Editing a nanobody against a JAB domain-containing protein

The target is a JAB domain-containing protein from Faecalibacterium: MLITESLYNLLYNLPSAPPEMGGLLGQSKNTINTIFVDSGKISFRKSCQYVPNELLLNQTISDWDAQGIIFKGIFHTHKEGHGCQCLSSADIVYIRSIMNAYVKKLYFPIVIPHTGVFPYLAVYDQLSGLSITPEELNLTL

The starting nanobody, numbered sequentially along its chain, is: QVQLVESGGGLVQAGGSLRLSCAASGFTDRILFMAWYRQAPGKEREWVAAIIVADGSTKYADSVKGRFTISRDNAKNTVYLQMNSLKPEDTAVYYCYVVSQRQYWGQGTQVTVSA

Predicted structure:
């Protein structure tokens, strides 16, 4: 996943305390350099889970499309100094619903504030189905 | 140009209260969230509290929960930190942190809590 150093530093400094938060990553000029931040649905904020606020995210994706910004991923935070760098079973269900509808390829990075950003790439192929694999993070100016 | 103007720091006795303010101006992109960080002498900078602009939700570090309250004036792009029941370990430089498509840091305001 290729992102700007500025965006990486922004993600690095996200709030670390529960509840988890997330948002959207957008691309222009072949680099992920645009962000939207979402607190997630209130009913899930008591768990270690981020479930996106779909209305806010869909509005943002539409606004980005009008500006020529390509929707590239959905990030969420995990607690600092703790836990698996892996997607939850709820995250897998959510990813599957998104990828089955209209999208062939999206990033799902896990952000652990003050530790790093751990990208996952979800790819849907009509023959092989959904695959989700860890990817390397690459920084540019 | 983007400016962050912090105020409200000072010297206070333990158990006292202070209210920090940060006025944000000159932004051309939507502000996504506003926060406070602090740095005590010889320690790493740590986040204290944040407010998410889209829905007004708030987050707090465990060390300040129940004592500190972050709030925002929607009309003025000003973030506040109400600090109650202050302890000597709250002594630090407090930094305003504002995020749009880039991150911006204030210059800091000193808070000193005497025993």

All structures and binding outcomes here are computed predictions, not measurements.

What does R30T do in the binder's CDR1, where the arginine only grazes target F36? The predicted effect is negative. Threonine makes no lasting contact, perhaps because it lacks the reach, and the starting design remains the template for further edits.

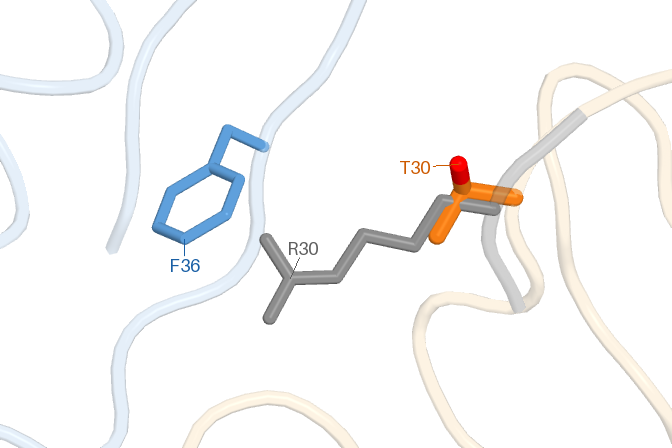
R30T beside target F36, with the old side chain gray, the new one orange and target residues blue. The close-ups each come from a single predicted structure, whose polar contacts are dashed; the text follows the consensus of the predictions, so the two can differ.

How does a variant with I52L, A54P and Y97F fare? In CDR2, I52 rests on target M21 and V37, and A54 brushes target F36, V37 and L56; in CDR3, Y97 lies against target N13. The modelled interface deteriorates sharply, and no reliable pose emerges. Proline may distort the loop, but the three edits cannot be judged separately.

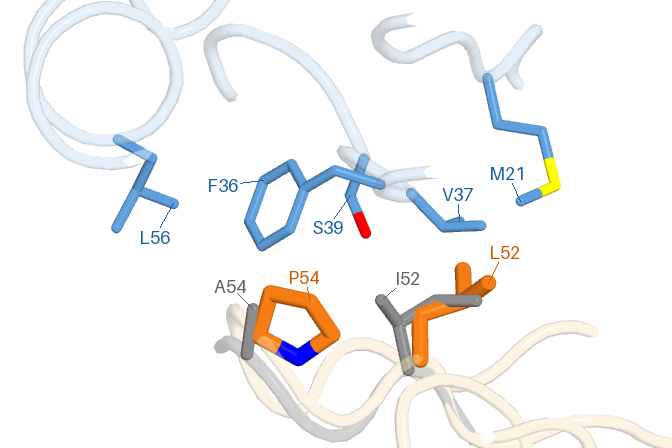
I52L and A54P laid onto the template's pose, with target M21, F36, V37, S39 and L56.

Binder Q103, in CDR3, sits against target N9 and hydrogen-bonds to target N13. What follows from Q103N? This edit is predicted to be severely damaging, leaving the binder's placement uncertain. Asparagine keeps the amide but is one carbon shorter, so it may fall short of those partners.

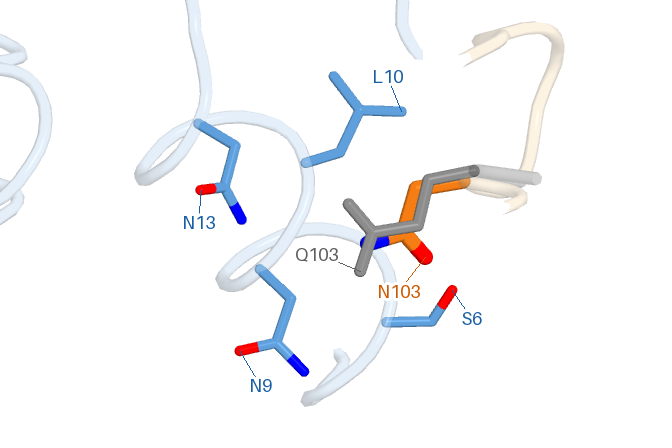
Q103N with target S6, N9, L10 and N13.

What about I52F alone, at the residue covering target M21 and V37? It is computed to be favorable, and this variant becomes the template. The ring keeps both contacts and adds target S39, probably filling this partly hydrophobic surface better. Binder A54 settles against target F36, although binder A50 loosens from target P15 and binder D55 loses its salt bridge to target R45.

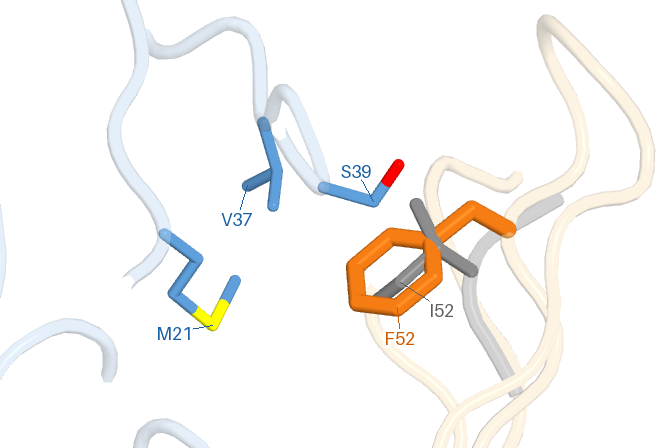
I52F with target M21, V37 and S39.

What happens with A50S, R102S and Q103E together? Binder A50 is in faint contact with target P15, as R102 is with target S6 and L10, while Q103 still meets target N9 and N13. The predicted effect is strongly negative, with no dependable pose. Replacing the Q103 amide with a charge is a plausible cause, though the other edits may contribute.

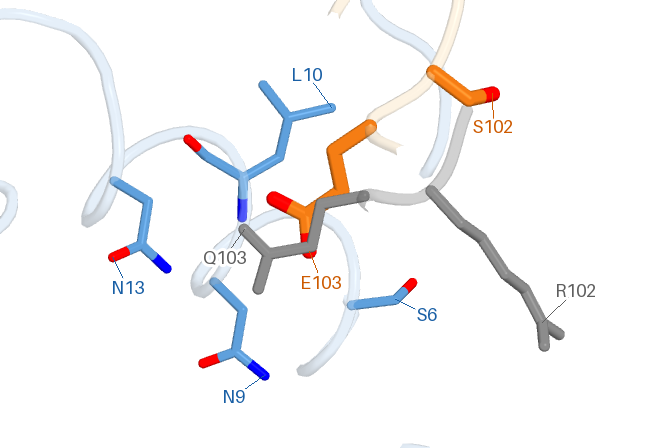
Q103E and R102S with target S6, N9, L10 and N13.

Binder L32, in CDR1, lies across target strand residues I35, F36 and V37. How does L32S compare? The modelled interface improves, and the edit joins the template. Serine stays against target V37 and hydrogen-bonds to its backbone. Binder R30 now rests on target F36, hydrogen-bonds to target T60 and forms a salt bridge with target D63, while CDR2 gives up some contacts. A small polar residue may let CDR1 sit closer to the strand.

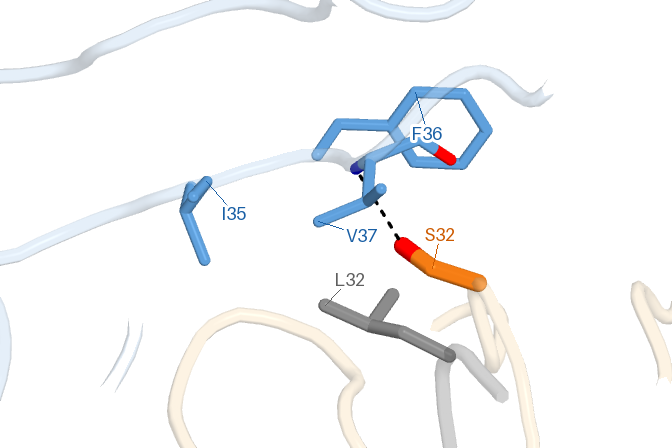
L32S with target I35, F36 and V37.

Binder F52 now leans on target M21 and S39. What does F52T bring? It is computed to be highly unfavorable, and the binder cannot be placed with confidence. Threonine probably offers too little nonpolar surface to replace the ring.

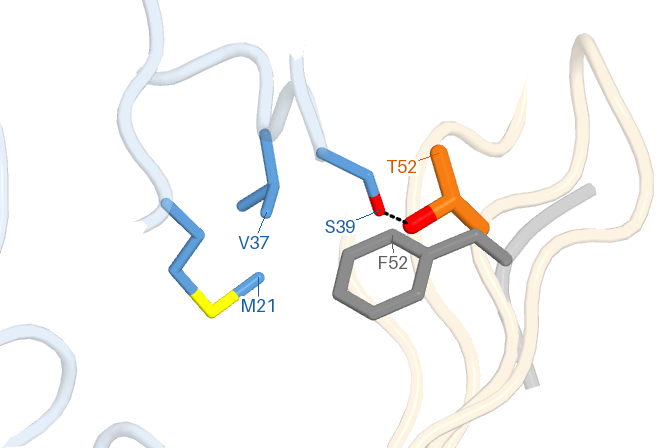
F52T with target M21, V37 and S39.

How does Q101I fare in CDR3? The glutamine rests on target T34, pairs backbone to backbone with target I35 and hydrogen-bonds to target Q67. The modelled interface deteriorates markedly. Isoleucine contacts target T34 and I69 and makes a backbone hydrogen bond to T34, but the bonds to I35 and Q67 disappear, as does the one from binder R30 to target T60. The added hydrophobic contact apparently cannot replace this polar network.

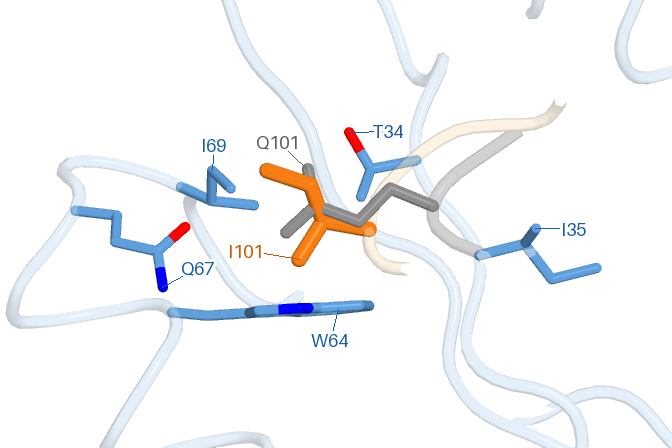
Q101I with target T34, I35, W64, Q67 and I69.

What is the result of combining F33L, D55F and S100T? Binder F33 covers target L14, P15 and V37, D55 hydrogen-bonds to target S39, and S100 skims target I35 and F36. The combination is predicted to be very damaging. L33 only grazes target P15, F55 trades the hydrogen bond for contact with target N53, and T100 hardly meets target I35. Binder S32 also loses its bond to target V37. These lost hydrogen bonds may matter, but no single edit can be blamed.

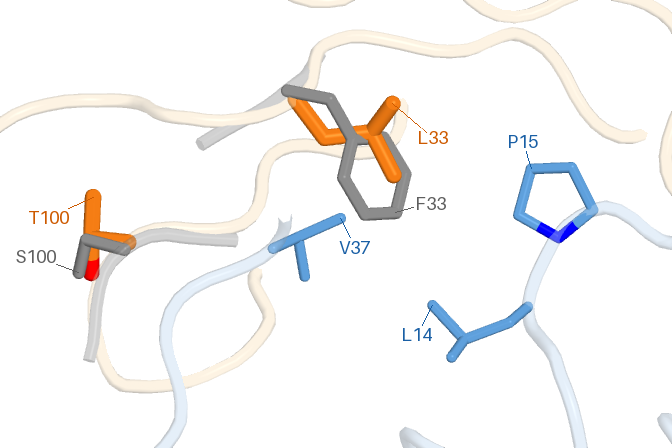
F33L and S100T with target L14, P15 and V37.

And F52G, which removes the side chain lying on target M21 and S39? The predicted effect is again strongly negative. Glycine scarcely reaches S39. Binder F33 picks up M21, but hydrogen bonds from binder R30, D55 and K59 are lost, suggesting that bulk at position 52 helps seat the surrounding residues.

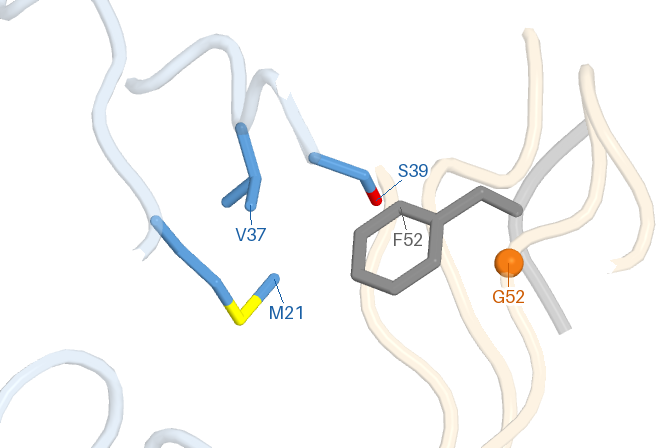
F52G with target M21, V37 and S39.

What do S32A, Y97F and R102E do together? Binder S32 bonds to the backbone of target V37, Y97 brushes target L10, and R102 brushes target L10 and I35. This variant is computed to be much less favorable than the template. A32 still touches V37 but has no hydroxyl to bond with, F97 meets target N13, and E102 remains peripheral. Binder R30 loses its links to target T60 and D63. The missing hydroxyl could contribute, as could the charge reversal.

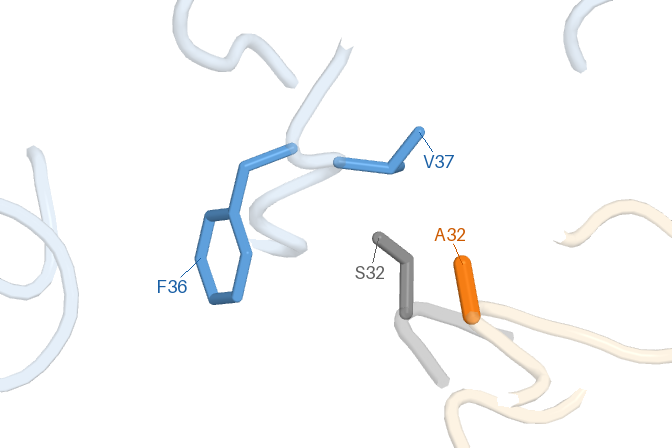
S32A with target F36 and V37.

How does F33I alone compare, given that the ring spans target L14, P15 and V37? The edit is predicted to be damaging. Isoleucine keeps only P15, and a few new contacts elsewhere do not compensate. Its branch near the backbone may make it a poor fit here.

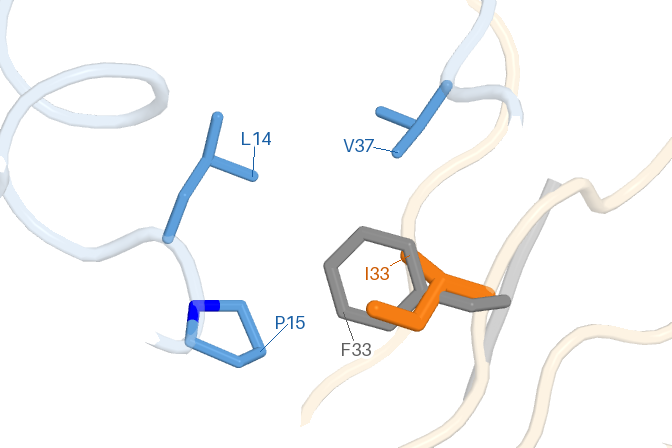
F33I with target L14, P15 and V37.

What comes of D29N, F33L and S57V? Binder D29 just reaches target Q67, F33 covers target L14, P15 and V37, and S57 just reaches target S39. Together they are predicted to be advantageous, and all three enter the template. N29 hydrogen-bonds to Q67, L33 keeps V37, and V57 lies against target S39 and R45. Binder S32 gains target F36, and F52 gains target V37 and D38. F33L also appeared in a much poorer variant, so its value may depend on its neighbors, and the credit belongs to the set.

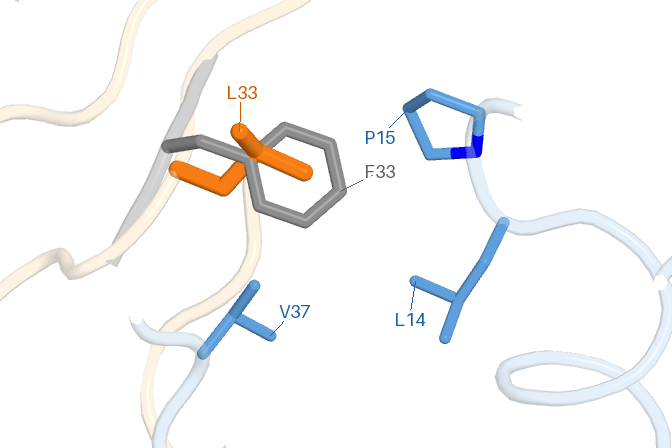
F33L with target L14, P15 and V37.

How do F52S, K59R and Y97V fare? Binder F52 spans target M21, V37, D38 and S39, K59 hydrogen-bonds to the backbone of target A17 and P19, and Y97 grazes target L10. The modelled interface deteriorates. S52 offers only a hydrogen bond to S39, R59 keeps the P19 bond and rests on P19 and M21 but loses A17, and V97 has no stable partner. Losing the ring is a likely cost, consistent with the other small residues tried there, though it is not isolated here.

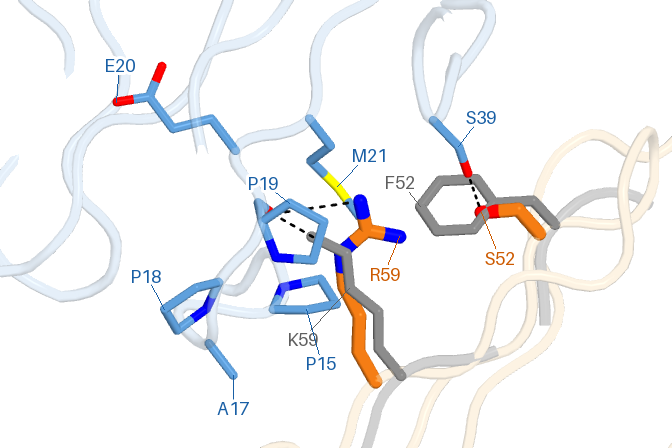
K59R and F52S with target P15, A17, P18, P19, E20, M21 and S39.

Binder S32 now touches target F36 and V37 and bonds to the V37 backbone. What does S32I do? It is computed to be strongly unfavorable. Isoleucine retains only the packing against V37, while binder N29, R30 and K59 lose hydrogen bonds to target Q67, T60 and A17, respectively. Its bulk and lack of a hydroxyl probably unsettle CDR1.

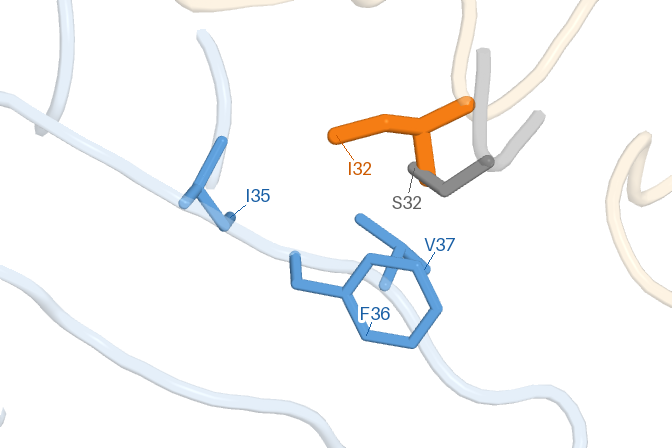
S32I with target I35, F36 and V37.

The best design carries D29N, L32S, F33L, I52F and S57V, and has a confidently modelled interface predicted to be far better than the start: QVQLVESGGGLVQAGGSLRLSCAASGFTNRISLMAWYRQAPGKEREWVAAIFVADGVTKYADSVKGRFTISRDNAKNTVYLQMNSLKPEDTAVYYCYVVSQRQYWGQGTQVTVSA

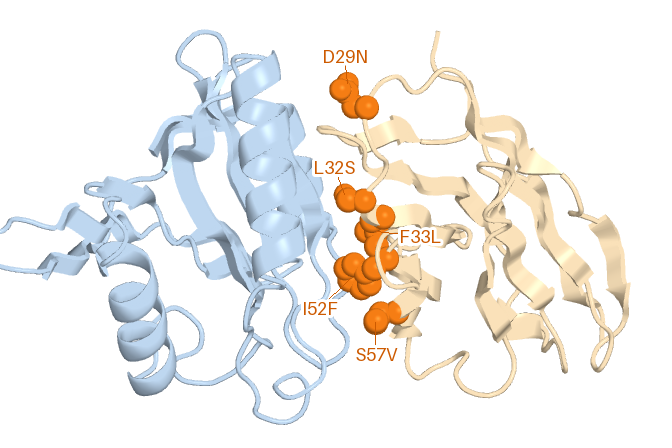
The whole final complex, with the target pale blue, the binder pale orange and side chains that differ from the start as orange spheres.

The predictions favor a binder that combines hydrogen bonds along the target's T34–V37 strand with broad packing beside it. The clearest preferences are serine at binder position 32, bonding to the backbone of target V37, and phenylalanine at 52, covering target M21 and V37 through S39. They also favor keeping Q101 for target I35 and Q67, R30 for target F36 and T60, and Q103 beside the target helix bearing L10.

N29, L33 and V57 are favored as a group. D55, paired with target S39 and R45, and K59, bonded to the backbone of the target's A17–P19 loop, supply polar contacts, although neither was edited alone. The predictions argue against small residues at 52, bulky hydrophobic ones at 32, isoleucine at 33 or 101, and shorter side chains at 30 or 103.